Designing a Minibinder Against FtsE

The target is FtsE from Alphaproteobacteria, an ATP-binding protein involved in bacterial cell division.

Target sequence: MIELEQVAYGYGTGTLLSGVTMSLAQGSFHFLTGPSGAGKTTLMKLCYGELVAEQGSVALFGQNVREMQRDDVADVRRRIGVVHQDCQFLDHLSLAENIMLPLTVSGRALHDPSELQELLAWVGLERQAHAKPPELSGGERQRAALARAVIMSPDVILADEPTGNVDWEMSVRLLQLLVELNRMGKTVMIATHDMNLIRSAKSQVQARVLRISNHQVASAGADL

Starting binder, 63 residues: QDRAFRVIRSYYNYLRRQNDDDDDDDDDDDRIIFDQIMRFFFRNLGVSEDDVLILLYRVLREQ

This is the structural model for those sequences.
């Protein structure tokens, strides 16, 4: 689904990632770990096409990012849901309106109007549908961001430090939601420095662990 | 298309209104607002920056 071959990136001034070769196979579940500043967020941005590799290649669904046209970008981004660490919303819109944004801006609609209510129930936000984002807790905002990321039924979900701003109870809840998506056949990668979250996941999903260190990404194996 | 334009227009007007009491250079405010909107739409909604920029220029032309 997502393939990196000998990728390098350093924002034009240095080396942050070098010689990165990895792939996210269909239906896989990965953790991406490493120390703060090691390049986890940069790698995520390469995986959803925000950044273009300085060397090597990134292919999203068989399309080389460097060769993408505007229509190709829209097609690819519709198939990737991204949950960012700093959950951003349009504060003047309700929670329900924010979650619907991917459909609104693409001119699409849900097949069944009840699907929004089902999604809100799934993330536990049915009572907050009319609230504005500043009225929400950090955990409620993270669950709303996940709902927005998945409303278009993407093939891949990328979550960048999705538990970095929430307590442990909410971290476990968010992990459970991501595992449920994987059990439905979605490809999932979670960037995190929280080893307790990774350990908690091993009883729930067959996860692979990738570690960034010394500008490179290596498999840490299922146990590591 | 028209739905995306309306969302971008409402967000631009919202961000502009929050900066309305600022005596600073309006060109700097527009650059900051454009960057914020373009980043939000690409990162969260998957809309290309070129498409958002086109709609932002339309917002400025019509206001």
């Amino acid at each position: 689904m997502i393939e990196l071959e000998q990728v390098a990136y350093g924002y034009g001034t240095g080396t942050l990632l070098s010689g990165v070769t990895m792939s996210l196979a269909q239906g896989s579940f990965h953790f991406l770990t490493g120390p703060s500043g090691a390049g986890k967020t940069t790698l995520m941005k390469l995986c959803y096409g925000e950044l273009v590799a300085e060397q090597g290649s990134v292919a999203l669904f068989g399309q080389n990012v460097r060769e993408m046209q505007r229509d190709d970008v829209a097609d690819v981004r519709r198939r990737i849901g991204v949950v960012h660490q700093d959950c951003q919303f349009l504060d003047h819109l309700s929670l329900a309106e924010n979650i619907m944004l991917p459909l609104t801006v693409s001119g699409r609609a849900l097949h069944d109007p009840s699907e929004l209510q089902e999604l809100l129930a799934w993330v536990g936000l049915e009572r907050q549908a009319h609230a504005k984002p500043p009225e929400l807790s950090g955990g409620e905002r993270q669950r709303a961001a996940l709902a927005r990321a998945v409303i278009m039924s993407p093939d891949v979900i990328l979550a960048d430090e999705p538990t970095g701003n929430v307590d442990w109870e909410m971290s476990v809840r968010l992990l459970q939601l991501l595992v449920e998506l994987n059990r439905m056949g979605k490809t999932v990668m979670i960037a995190t420095h929280d080893m307790n979250l990774i350990r908690s996941a091993k009883s729930q999903v067959q996860a692979r662990v990738l570690r960034i260190s010394n500008h490179q990404v290596a498999s840490a194996g299922a146990d590591l | 298309q028209d739905r995306a334009f309306r969302v971008i227009r409402s967000y631009y007007n919202y961000l502009r209104r929050q900066n309305d009491d600022d005596d600073d250079d309006d060109d700097d405010d527009d650059r900051i607002i454009f960057d914020q909107i373009m980043r939000f739409f690409f990162r969260n909604l998957g809309v290309s920056e070129d498409d958002v920029l086109i709609l932002l220029y339309r917002v400025l032309r019509e206001q």

The site on FtsE includes a nonpolar patch (Leu101, Pro102, Val105), a loop stretch from His84 to His92, and charged residues such as Glu50, Arg70, Arg77 and Arg148. All structures here, and the effect of every swap, are computed rather than measured. Each trial modifies the template, meaning the best design so far.

What do R43Q and S48R do to the starting binder? Binding is predicted to weaken. At binder position 43, glutamine keeps the backbone hydrogen bonds to the target's Arg77 and His84 but loses the salt bridge to Glu50. The binder's new Arg48 pairs with the target's Asp71 and Asp75, apparently without making up for the losses.

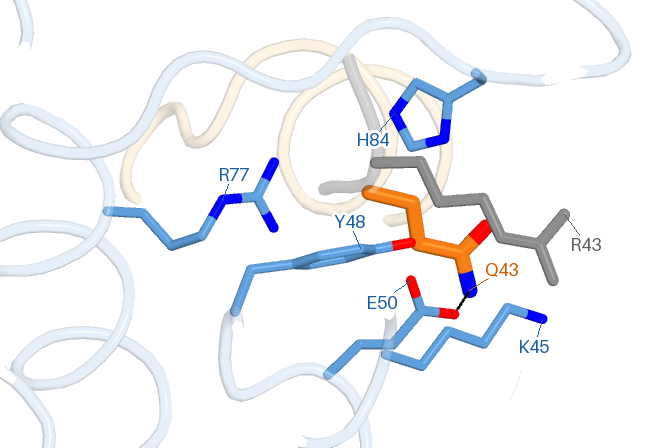
R43Q beside the target's Glu50, Arg77 and His84, with the old side chain gray, the new one orange and target residues blue. Each close-up shows one of several predicted models, with close polar atoms joined by dashes; the text goes by what most predictions agree on, which may be fewer bonds.

How does the binder fare with F42N and L45K? It is predicted to bind far more weakly, with no reliable placement on FtsE. In the template, Phe42 lies against the target's Tyr48, Gly49, Glu50 and Arg77, while Leu45 covers the nonpolar patch. Putting lysine's charge on that patch is plausibly costly, though either swap could be responsible.

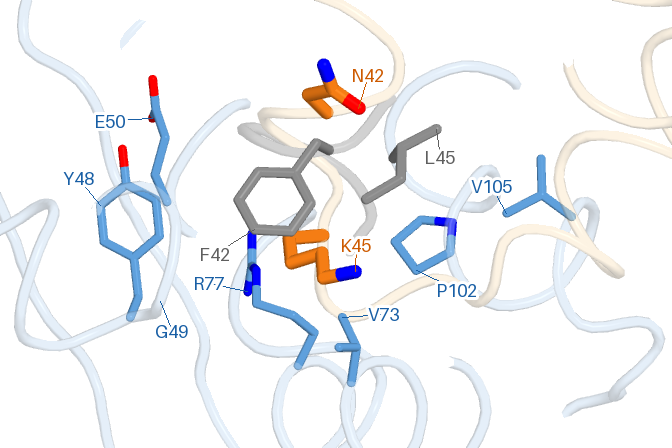
L45K and F42N laid onto the template's pose, near the target's Tyr48, Arg77, Pro102 and Val105.

What follows from Y11P with F42Y? Predicted binding falls sharply, and the model cannot settle on a pose. The binder's Tyr11 rests on the target's Leu90 and His92 from within helix 1, which proline would tend to disrupt. Tyrosine merely adds a hydroxyl to the ring at 42, so proline is the likelier cause.

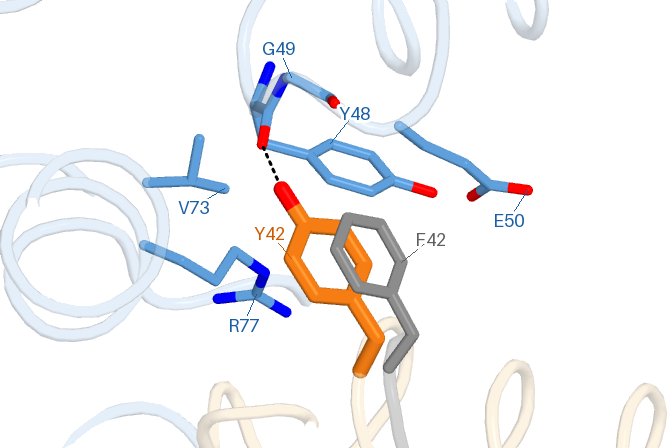
F42Y with the target's Tyr48, Gly49, Glu50 and Arg77.

Suppose the swaps are Y11F, Y14N, F42T and L45G? The design is predicted to bind much more weakly, in a shifted pose. The binder's Thr42 keeps only the backbone hydrogen bond to the target's Arg77, and Gly45 has no side chain to cover the nonpolar patch. Binder positions 11 and 14 also largely let go of FtsE's His92. Lost packing is a reasonable explanation.

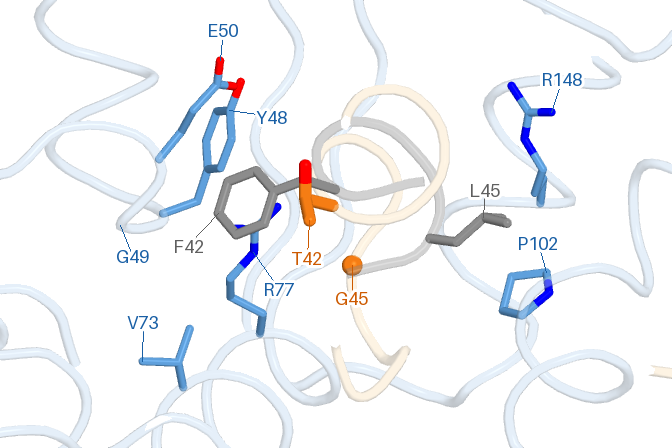
F42T and L45G near the target's Tyr48, Arg77, Pro102 and Arg148.

What about V7Y and N44Q? A large drop in binding is predicted. The binder's Tyr7 reaches beyond the target's Leu101 to Leu93 and Thr104, and Gln44 preserves the hydrogen bond to Arg148. However, the binder's Tyr11 and Tyr14 both lose contact with the target's His92, suggesting that the added bulk displaces helix 1.

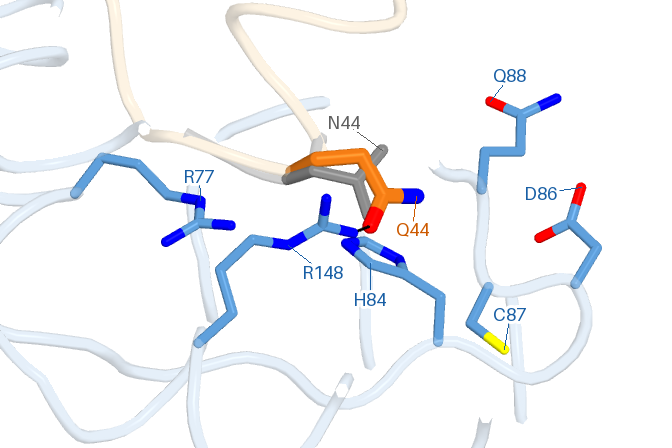
N44Q among the target's His84, Gln88 and Arg148.

What is the effect of Q1S, Y11N, F42Y and V47I? This design is predicted to bind more tightly and becomes the template, with all four swaps. The binder's Tyr42 adds a hydrogen bond to the backbone of the target's Gly49, and Arg43 gains hydrogen bonds to His84 and Gln88. Asn11 and Ile47 keep their predecessors' contacts, while Ser1 only grazes FtsE. No single swap can take the credit, but tyrosine is evidently acceptable at 42, which strengthens the earlier case against proline at 11.

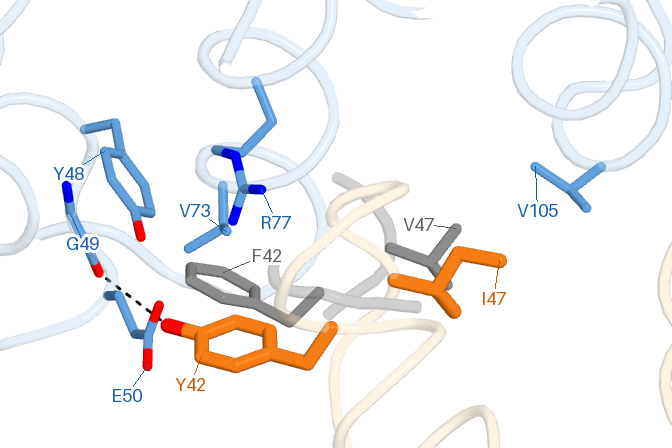
F42Y and V47I with the target's Gly49, Glu50, Arg77 and Val105.

Where do R3P and A4L lead? Tighter binding is predicted, and both swaps enter the template. The binder's Pro3 gives up arginine's packing on the target's Thr104 and its hydrogen bond to the Arg108 backbone. Leu4 meets the target's Val105 as alanine did, perhaps covering it better. Proline is also easier to accommodate at the start of a helix than midway, though the contacts alone do not explain the gain.

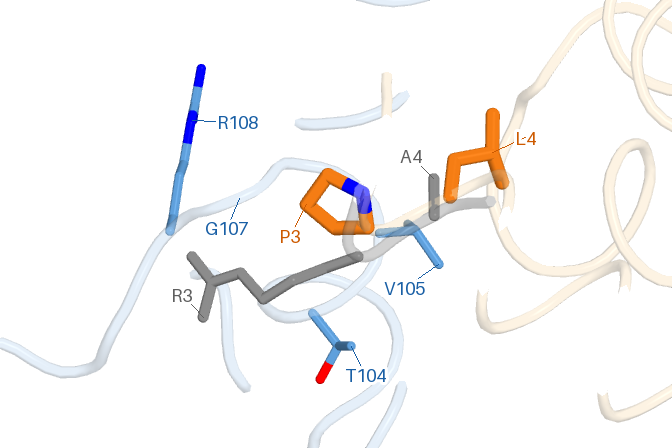
R3P and A4L beside the target's Thr104, Val105, Gly107 and Arg108.

How do L4T, S10G, S48N and D51E compare? They are predicted to weaken binding. The binder's Thr4 only brushes the target's Val105, and Gly10 lacks the hydroxyl that bonded to His92. Asn48 loosens contact with the target's Arg70, and Glu51 loses the salt bridge to it despite keeping the negative charge, so side-chain length may matter there.

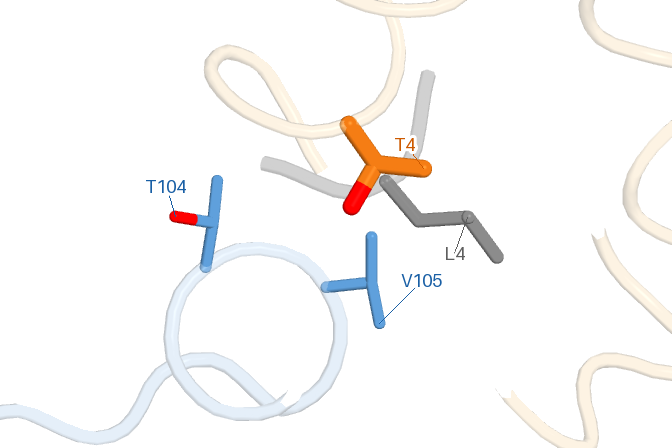
L4T next to the target's Thr104 and Val105.

What happens with F40L and D51M? The binder is predicted to bind far more weakly. Its Phe40 spans the target's Gln88, Phe89, Leu90 and Leu101, whereas the smaller leucine misses Phe89 and Leu101. Uncharged Met51 cannot form a salt bridge with the target's Arg70. Both losses probably contribute.

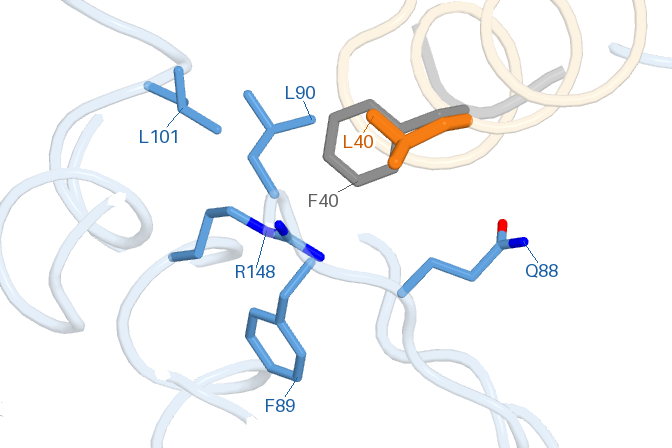
F40L among the target's Gln88, Phe89, Leu90 and Leu101.

And if Y14E, F40V, Y42M and N44F come together? Predicted binding is much weaker, with no trustworthy pose. The swaps remove aromatic rings at binder positions 14, 40 and 42, and Phe44 cannot reproduce asparagine's hydrogen bonds to the target's Gln88 and Arg148. Glu14 would also put a negative charge near the target's Asp91. These effects cannot be separated.

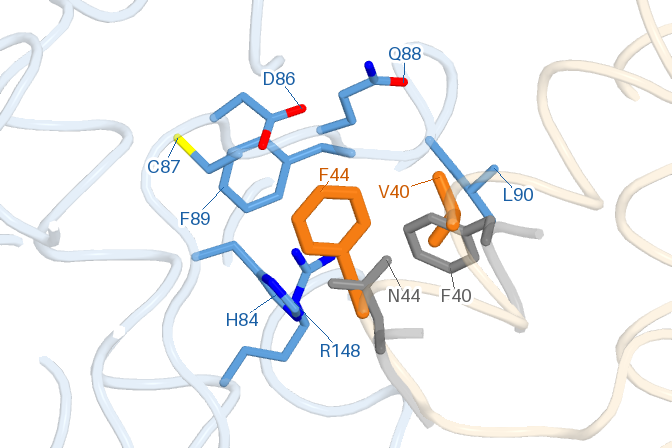
F40V and N44F near the target's Gln88, Phe89, Leu90 and Arg148.

What comes of P3T, N11Q, Y14N and F41V? Binding is predicted to be far weaker, and the model finds no convincing complex. The template's Pro3 and Phe41 make only glancing contact, but Asn11 sits on the target's His92 and Tyr14 on both Asp91 and His92. Losing that ring may matter, as may changes to the binder's own fold.

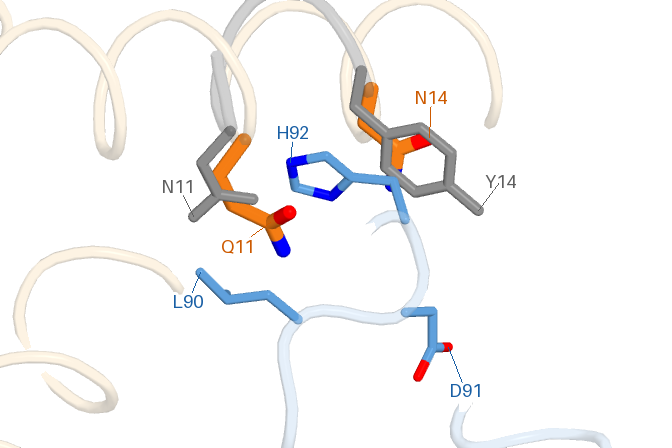
N11Q and Y14N beside the target's Leu90, Asp91 and His92.

How does the pair N44R and L45M perform? The prediction is for much weaker binding. The binder's Arg44 forms a salt bridge with the target's Asp86 but abandons the hydrogen bonds to Gln88 and Arg148, and Met45 no longer reaches Val105. The binder's neighboring Tyr42 and Arg43 lose backbone hydrogen bonds too, suggesting that this part of helix 2 sits less snugly.

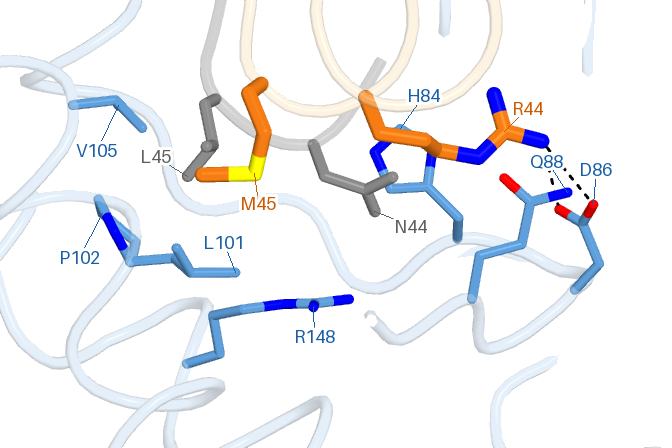
N44R and L45M with the target's Asp86, Gln88, Val105 and Arg148.

What do D2S and N19Y change? Predicted binding stays about the same, and the template is kept. Neither binder position makes lasting contact with FtsE before or after the swaps, which likely explains the small effect.

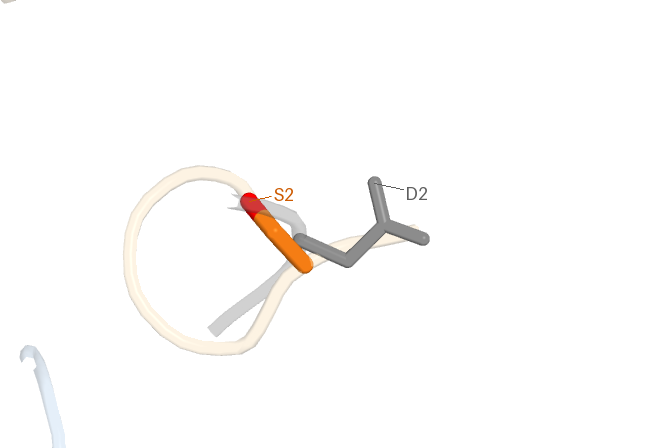
D2S, with no target residue close enough to be drawn.

What results from L4R, S10T, Y14L and L45A? The design is predicted to bind more weakly. The binder's Arg4 still touches the target's Val105, but Ala45 falls short of it. Thr10 loses the hydrogen bond to the target's His92, and Leu14 no longer reaches Asp91. The binder's Arg43 also loses its salt bridge to Asp86, and new packing by Phe41 seemingly cannot compensate.

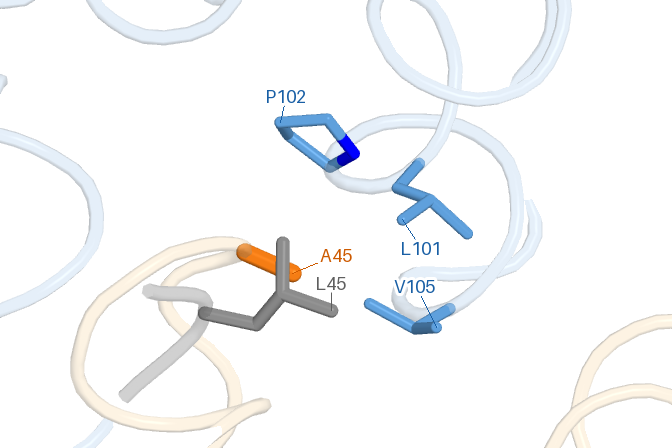
L45A facing the target's Leu101, Pro102 and Val105.

What about N11F, Y14K, G46E and I47V? Binding is predicted to weaken greatly, leaving no dependable pose. Valine at 47 was present in the starting binder, so it is an unlikely sole cause. Glu46 may crowd the binder's loop where glycine passes close to the target's Ala74 and Arg77, while Phe11 and Lys14 alter the surface facing His92.

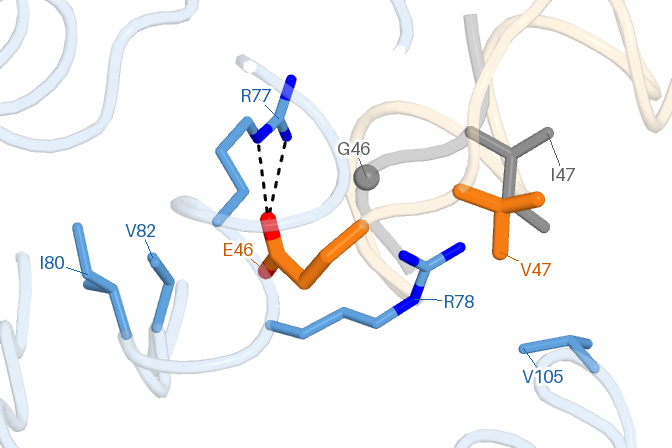
G46E and I47V near the target's Arg77, Arg78 and Val105.

The best design overall carries Q1S, R3P, A4L, Y11N, F42Y and V47I. It is predicted to bind more tightly than the starting binder, with a confidently modelled interface.

Final sequence: SDPLFRVIRSNYNYLRRQNDDDDDDDDDDDRIIFDQIMRFFYRNLGISEDDVLILLYRVLREQ

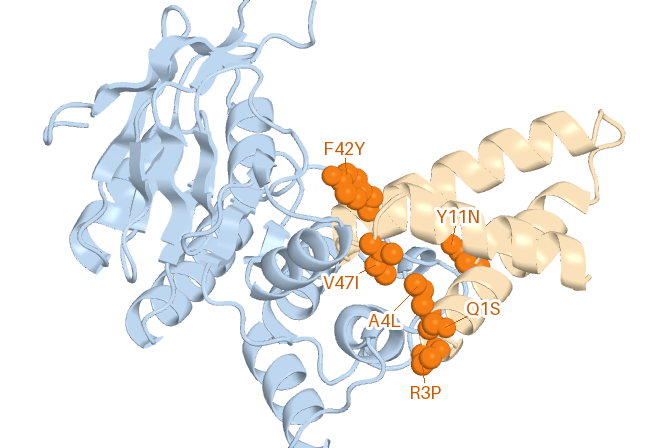
The final complex, with the target pale blue, the binder pale orange and side chains that differ from the start as orange spheres.

The predictions favor a binder anchored by helix 2. They prefer a broad aromatic ring at binder position 40 against the target's Phe89, Leu90 and Leu101, and another at 42, where tyrosine can hydrogen bond to the backbone around Gly49 and Glu50. Arginine suits position 43, reaching the target's His84, Asp86 and Gln88, and a short amide suits 44, bonding to Gln88 and Arg148. Leucine at 45 covers the nonpolar patch, with Leu4 and Ile47 closing around the target's Val105.

At the edges, the predictions favor the binder's Ser10, Asn11 and Tyr14 against the target's His92, and Ser48 and Asp51 against Arg70. They argue against proline in the middle of helix 1, smaller side chains at 40, larger ones at 44, and charged or shortened ones at 45. Because the swaps were tested in groups, each of these preferences is an inference.